# Fitting a nanobody to a DUF5348 protein

The target is a DUF5348 domain-containing protein from Paenibacillaceae, and the sequence here may be just one domain of it.

Target sequence: MTKIHEIRFQADTKRWNVYDEEEMLYPLRCGDAILIQVGKHFLPSNLELDTDWFVKFGDSKFWLHRHTKYCVRPLF

The binder is a 121-residue nanobody, numbered sequentially rather than by an antibody scheme.

Starting sequence: QVQLQESGGGVVGPGGSLRLACAFSGRYVRIKVIAWFRQTPGEERDFVAAINLRNGKTSYGDFVEGRFTITRDNAKNTVNLQMNFLKPEDTADYYCAAVYKRRGEGSIFYWGQGTQVTVSS

Structure prediction before any mutation:
Amino acid sequence: MTKIHEIRFQADTKRWNVYDEEEMLYPLRCGDAILIQVGKHFLPSNLELDTDWFVKFGDSKFWLHRHTKYCVRPLF
Amino acid sequence: QVQLQESGGGVVGPGGSLRLACAFSGRYVRIKVIAWFRQTPGEERDFVAAINLRNGKTSYGDFVEGRFTITRDNAKNTVNLQMNFLKPEDTADYYCAAVYKRRGEGSIFYWGQGTQVTVSS
């Protein structure tokens, strides 16, 4: 039932896209709520854009590295 | 404003069952998703289950392994989490969260107060 996807940065559009294995599903938007994997946990966060993309955990910011793939779960 | 109230937490033996409820309301907002998270001391909130209020689609964390079921009571604006075959590692504070989008803002998590579940022999 539950599916784990990845987000990957696309340089020519400057957007993070959601992937199922190698299939691109859709781009993410600024403000989108996502569950992002940290260790063994899926944490609630918001994807934000300022000078670059970051996810916000409460008051904490975590800047996304463009060459890193991150595991996420969709919120529907 | 969104309002959430959790209930149904308690103490149960291993293998037991509990049913959590999240009563929700959203004046001037349309809530898209109701979700359950759990938290143990010193850790971040971890995803348990979610239900989309429009289409009824559900999602579960991997550790659930078919033991929990999230459902909506259409008549009462209540989302329930039926928890079966409880294990000691399920001991945690369980939080209901509403996910909605407001004009001019991104998606928002609104959190309830939490209800304690303790699984002990």
């Amino acid at each position: 039932m539950t599916k784990i996807h990845e987000i990957r940065f696309q340089a020519d559009t400057k957007r993070w896209n959601v992937y199922d294995e190698e299939e691109m599903l859709y781009p993410l938007r600024c403000g989108d709520a996502i569950l992002i994997q940290v260790g063994k946990h899926f944490l609630p966060s918001n994807l934000e854009l300022d000078t670059d993309w970051f996810v916000k955990f409460g008051d904490s910011k975590f800047w996304l590295h463009r060459h890193t793939k991150y595991c996420v779960r969709p919120l529907f | 404003q969104v309002q959430l109230q959790e209930s149904g937490g308690g103490v149960v033996g291993p293998g037991g069952s509990l049913r959590l409820a999240c009563a929700f309301s959203g004046r001037y907002v349309r809530i898209k998703v109701i979700a359950w998270f759990r938290q143990t001391p010193g850790e971040e909130r971890d995803f348990v289950a979610a239900i989309n209020l429009r289409n009824g689609k559900t999602s579960y964390g991997d550790f659930v392994e078919g033991r929990f079921t999230i459902t909506r009571d259409n008549a009462k604006n209540t989302v329930n989490l039926q928890m079966n075959f409880l294990k000691p590692e399920d001991t945690a504070d369980y939080y209901c969260a509403a996910v909605y989008k407001r004009r001019g803002e991104g998606s928002i998590f609104y959190w309830g107060q939490g209800t304690q579940v303790t699984v002990s022999s």

The site lies mainly on the target's strands, around G31–L35 and H41–N46, together with its C-terminal stretch from R73 onward. The binder's framework lays F37, F47 and W111 against a hydrophobic patch formed by target L35 and P44, and its D62 makes a salt bridge with target R73. Its CDR3 loop sits beside target G31 and A33.

Every structure and binding outcome here is a computer prediction, not a measurement. Each variant is built on the best design so far, called the working design, and compared with it.

## 1. K57L/T58M

Problem: In the binder's CDR2, K57 has no steady target contact and T58 grazes target M1. I only have budget for variants that improve binding. Does K57L/T58M qualify?

Solution: It doesn't; predicted binding is flat. L57 brushes target M1, and M58 forms a backbone-to-backbone hydrogen bond with it. Chain ends are often mobile, so holding this one may be worth little.

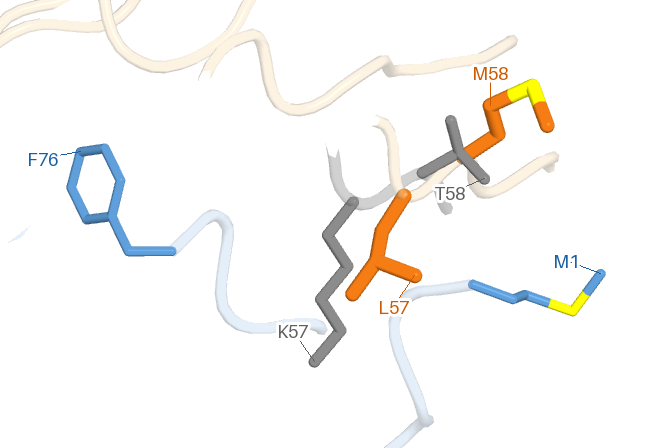
K57L/T58M near target M1 and F76, with old side chains in gray, new ones in orange and target residues in blue. Here and below, any dashes link polar atoms that lie close in one sampled model; only those that persist from model to model count as bonds in the text.

## 2. A50E/I51L

Problem: Neither A50 nor I51, both in CDR2, keeps steady contact with the target. Does A50E/I51L make this a better binder?

Solution: No, it is predicted to be about the same. E50 rests against target L75 and hydrogen-bonds to the backbone of target F76, while L51 stays out of contact. The cost of taking a carboxylate out of water may cancel the gain.

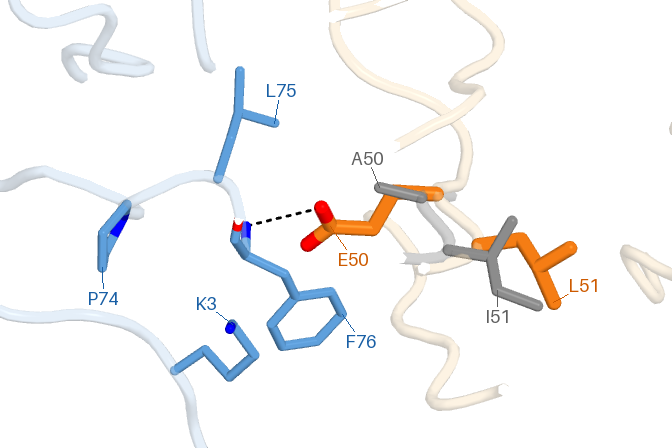
A50E/I51L with target K3, P74, L75 and F76.

## 3. T58N

Problem: Binder T58 only skims target M1. Does the T58N variant enhance binding?

Solution: No, modelled binding is essentially unaltered. N58 skims the same residue. Threonine, methionine and asparagine all give similar results, suggesting that this side chain matters little.

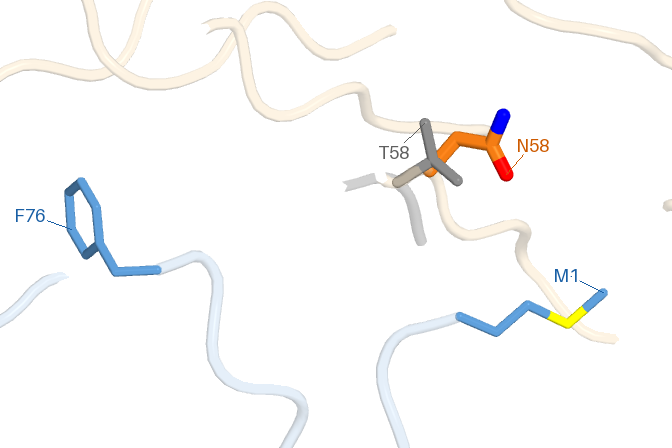
T58N with target M1 and F76.

## 4. S59D/F109L

Problem: S59 in CDR2 brushes target T2, while F109 in CDR3 nestles against target A33, P44, S45 and L75. Does S59D/F109L earn a place in the budget?

Solution: It doesn't; computed binding stays about level. D59 gains a salt bridge with target R73, but the smaller L109 only grazes target A33, P44 and L75. A gain and a loss may be cancelling, though neither substitution is tested alone.

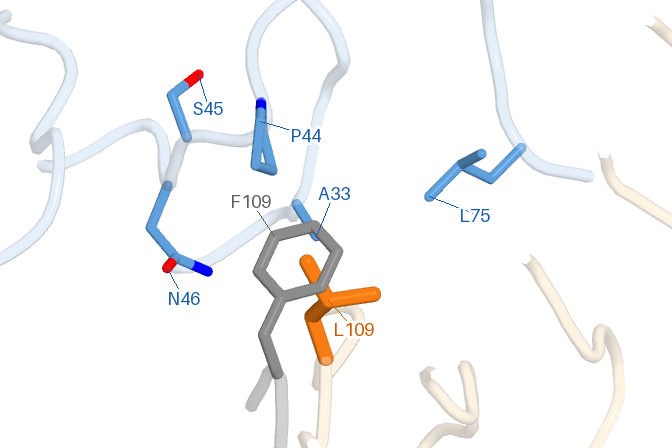
F109L with target A33, P44, S45, N46 and L75.

## 5. K32R/S107E

Problem: K32 in CDR1 has no steady contact. S107 in CDR3 lies against target A33, and its backbone hydrogen-bonds to target G31 and N46. Does K32R/S107E make a better binder?

Solution: Yes, it is predicted to. R32 reaches the backbone of target L75. E107 keeps serine's contacts and adds a hydrogen bond to the backbone of target A33, despite sitting near the like charge of target D32. Elsewhere, binder E43 gains a hydrogen bond to target H41. Longer polar side chains reaching exposed backbone may explain the gain. The working design now carries K32R/S107E.

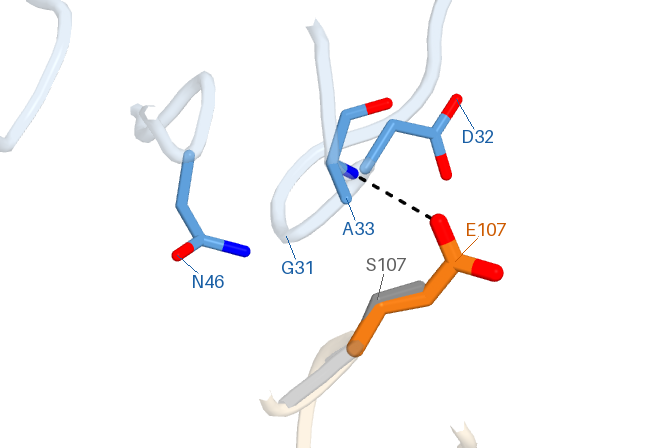
S107E with target G31, D32, A33 and N46.

## 6. K101R/F109Y

Problem: K101 in CDR3 sits near another positive charge, target R29. F109 contacts target A33, P44, S45 and L75. Does the K101R/F109Y variant enhance binding?

Solution: Yes, it greatly enhances predicted binding. R101 remains near target R29 but forms a salt bridge with target D32. Y109 keeps a ring against target A33, P44 and S45, trades target L75 for N46, and hydrogen-bonds to the backbone of target I34 and S45. Tyrosine seems suited to a hydrophobic spot lined with polar backbone groups, although the credit can't be divided between the substitutions. Both join the working design.

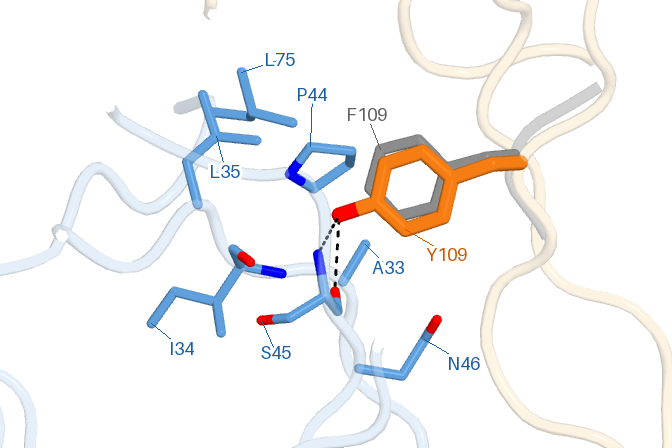
F109Y with target A33, I34, L35, P44, S45, N46 and L75.

## 7. R32S/G106L

Problem: Binder R32 hydrogen-bonds to the backbone of target L75, and G106 in CDR3 grazes target G31. With a budget for improvements only, does R32S/G106L qualify?

Solution: It doesn't; predicted binding drops sharply. L106 leans on target G31, but S32 loses steady contact, and framework residues D46 and F47 lose their hold on target F42. Those distant losses suggest that the whole binder shifts, through either substitution or both.

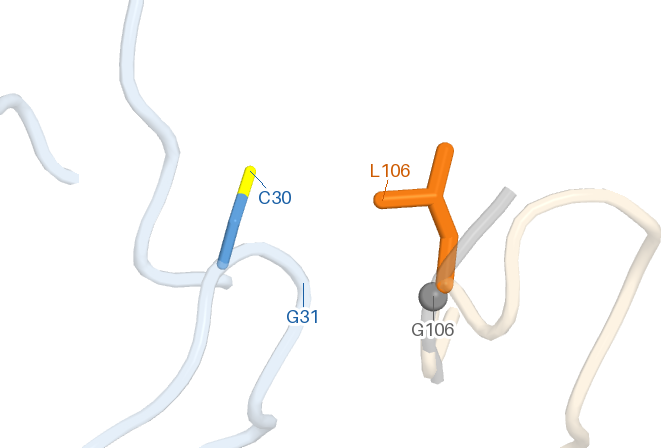
G106L with target C30 and G31.

## 8. S59T/E107Y

Problem: Binder S59 brushes target T2. E107 bonds with target G31, A33 and N46, close to target D32. Is the binder better with S59T/E107Y?

Solution: No, it is predicted to be much worse. T59 only grazes target T2 and P74. Y107 reaches target F76 but loses the hydrogen bond to target A33. Binder R101 also loses its salt bridge, and R32 its bond to target L75. The bulky ring may disturb the surrounding polar contacts.

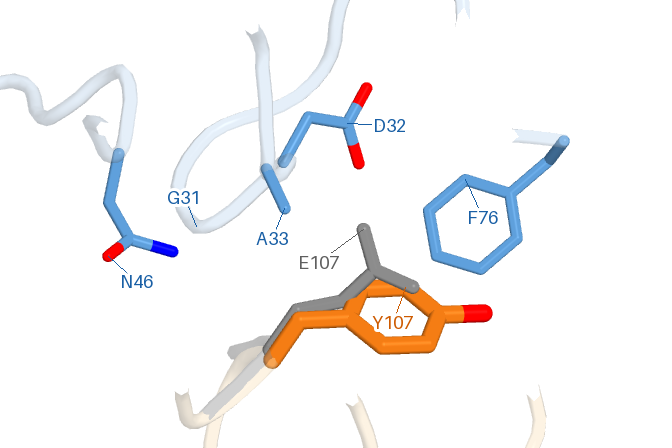
E107Y with target G31, D32, A33, N46 and F76.

## 9. E107S

Problem: Binder E107 hydrogen-bonds to the backbone of target A33 but lies near the negative target D32. Does E107S, a return to the starting residue, enhance binding?

Solution: No, it strongly reduces modelled binding. S107 keeps the backbone bonds to target G31 and N46 but lacks the one to A33, and binder R32 lets go of the backbone of target L75. This lone substitution shows that glutamate matters in the working design, apparently enough to outweigh any repulsion.

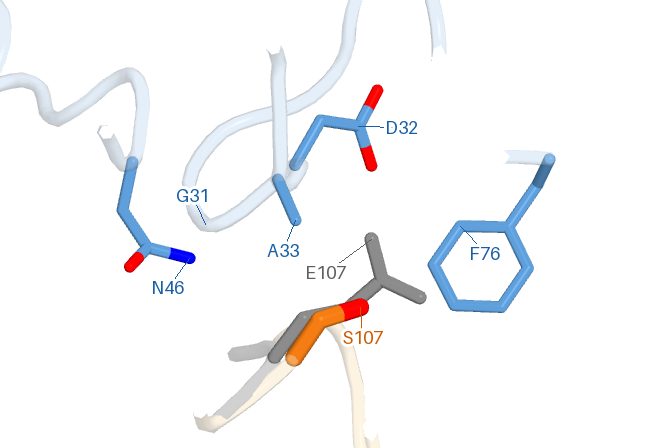
E107S with target G31, D32, A33, N46 and F76.

## 10. G106P/E107S

Problem: Binder G106 lightly touches target G31, and E107 engages target G31, A33 and N46. Is G106P/E107S worth the budget?

Solution: It isn't; predicted binding goes down, though less than with E107S alone. P106 settles against target G31, and this time S107 hydrogen-bonds to the backbone of target G31 and A33. Proline may hold the loop where serine can reach, partly making up for the missing glutamate.

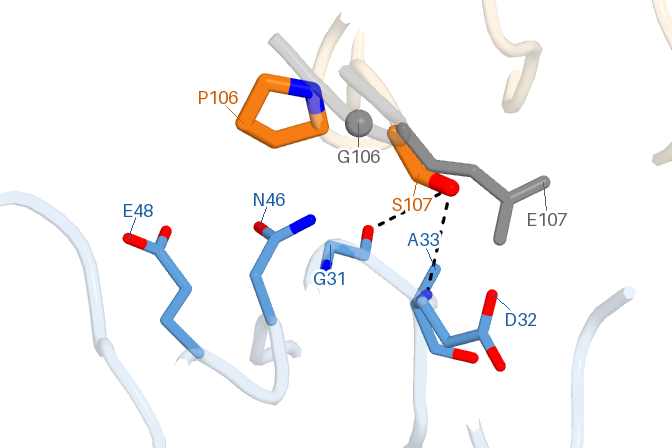
G106P/E107S with target G31, D32, A33, N46 and E48.

## 11. G106E/Y109L

Problem: Binder G106 skims target G31, while Y109 lies against target A33 and P44 and bonds to the backbone of target I34 and S45. Does G106E/Y109L make a better binder?

Solution: No, a far worse one by prediction. The binder can't be placed on the target with confidence, so there are no reliable contacts to read. Leucine lacks tyrosine's ring and hydroxyl, and E106 adds negative charge near an acidic region, but either explanation is a guess.

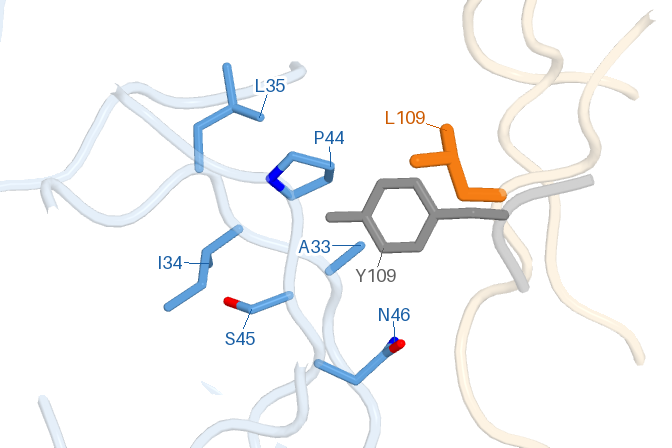
Y109L with target A33, I34, L35, P44, S45 and N46.

## 12. G106S/Y109H

Problem: Binder G106 has only its light touch on target G31, and Y109 reaches the backbone of target I34 and S45. Does the G106S/Y109H variant enhance binding?

Solution: No, computed binding is much reduced. S106 contacts target G31 and hydrogen-bonds to target E48. H109 bonds to target S45 and N46 but misses I34, and binder D46 and F47 come away from target F42. Histidine may be too short to stand in for tyrosine, though this pair alone can't settle that.

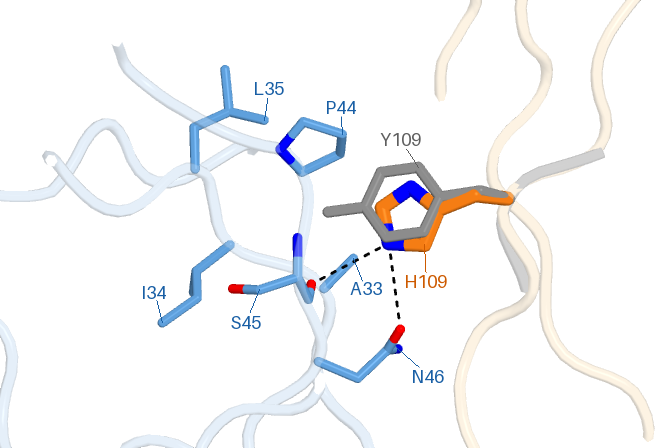
Y109H with target A33, I34, L35, P44, S45 and N46.

## 13. G106N/E107F

Problem: Binder G106 grazes target G31, next to E107 and its bonds to target G31, A33 and N46. Does G106N/E107F qualify for the budget?

Solution: It doesn't; predicted binding falls steeply. N106 rests on target G31, but F107 makes only glancing contact, with none of glutamate's hydrogen bonds. Binder R101 loses its salt bridge, as it does with Y107, which suggests that aromatic rings fit poorly at 107.

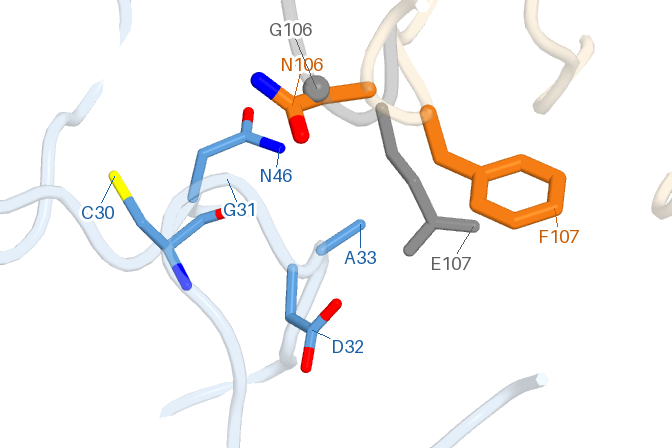
G106N/E107F with target C30, G31, D32, A33 and N46.

## 14. V33L/N55D

Problem: V33 in CDR1 brushes target L75, and N55 in CDR2 brushes target F76. Does V33L/N55D improve the binder?

Solution: No, it is predicted to be worse. L33 presses against target L75 and F76, and binder A50, K57 and S59 also meet F76, while D55 has no steady contact. Packing increases, so the contacts don't explain the decline.

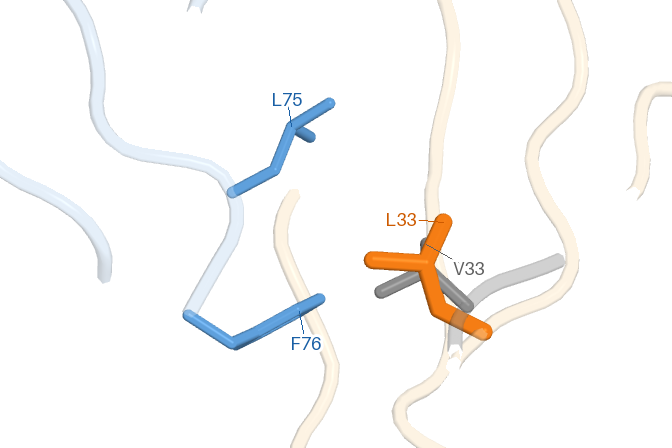
V33L with target L75 and F76.

## 15. A50E/Y109F

Problem: Binder A50 now grazes target L75, and Y109 hydrogen-bonds to the backbone of target I34 and S45. Does the A50E/Y109F variant enhance binding?

Solution: No, it reduces modelled binding. E50 again meets target L75 and F76. F109 keeps the ring against target A33, P44 and S45 but loses tyrosine's hydrogen bonds. Since A50E was part of a neutral pair earlier, the missing hydroxyl is the likelier cause.

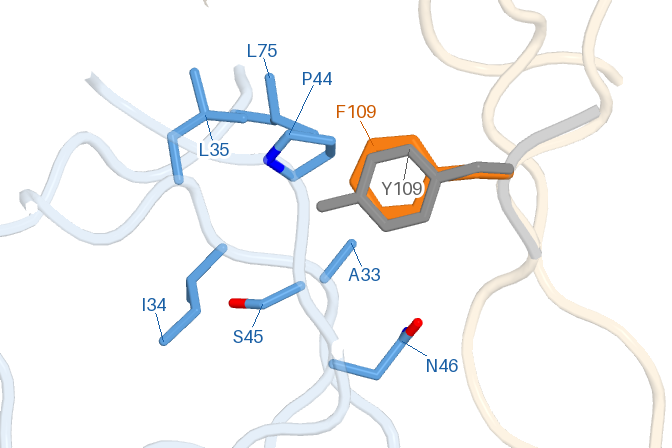
Y109F with target A33, I34, L35, P44, S45, N46 and L75.

## 16. R102P/E107S

Problem: R102 in CDR3 has no steady contact, while E107 bonds to target G31, A33 and N46. Does R102P/E107S merit a share of the budget?

Solution: It doesn't; predicted binding goes far down. P102 stays out of contact. S107 bonds to the backbone of target A33 but loses the bonds to G31 and N46. E107S alone gives a large drop too, so proline need not be the cause, and the A33 bond by itself seems insufficient.

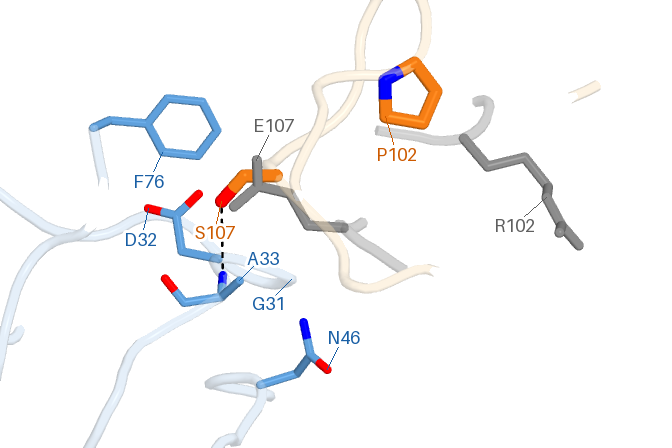
R102P/E107S with target G31, D32, A33, N46 and F76.

## 17. G106S

Problem: Binder G106, with no side chain, just skims target G31. Does G106S make this a better binder?

Solution: Yes, the prediction is that it does. S106 fits against target G31 and hydrogen-bonds to target E48, its small hydroxyl likely a good partner for that carboxylate. Binder R32 and N52 also gain bonds to the backbone of target F76 and L75, respectively. This result points to Y109H as the trouble in variant 12. G106S joins the working design.

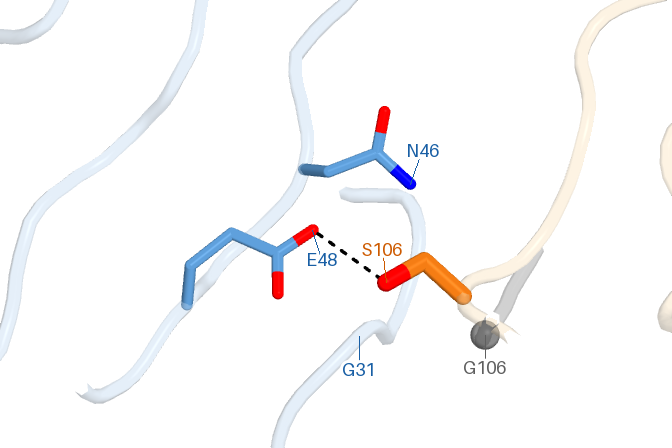
G106S with target G31, N46 and E48.

## The best design

The best design carries K32R/K101R/G106S/S107E/F109Y. Its predicted binding is far better than that of the starting design, and its interface is modelled with confidence.

Final sequence: QVQLQESGGGVVGPGGSLRLACAFSGRYVRIRVIAWFRQTPGEERDFVAAINLRNGKTSYGDFVEGRFTITRDNAKNTVNLQMNFLKPEDTADYYCAAVYRRRGESEIYYWGQGTQVTVSS

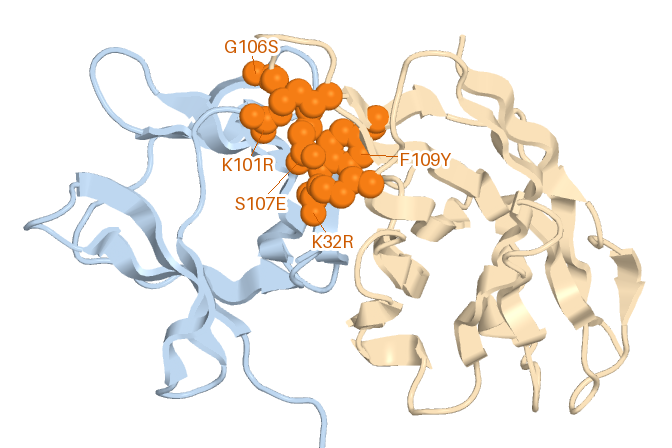
The final complex, with the target in pale blue, the binder in pale orange and side chains that differ from the start as orange spheres.

## What this target wants from a binder

The predictions favor a hydrophobic base with well-placed polar contacts around it. Binder F37, F47 and W111 cover target L35 and P44, D46 bonds to target H41 and F42, and D62 pairs with target R73. These positions are never varied, so their importance is inferred from contacts alone.

In CDR3, the predictions favor tyrosine at 109, offering a ring for target A33 and P44 and a hydroxyl for the nearby backbone. They favor glutamate at 107, beside target G31 and A33, and a small hydrogen-bond donor, serine, at 106 for target E48. Arginine at 101 pairs with target D32, and arginine at 32 in CDR1 reaches the backbone of target L75 and F76, though neither is tested alone.

The predictions argue against serine or aromatic rings at 107, and against trading Y109 for leucine, histidine or phenylalanine. They offer no reward for the CDR2 substitutions tried, whether these reach target M1 or add packing around target L75 and F76.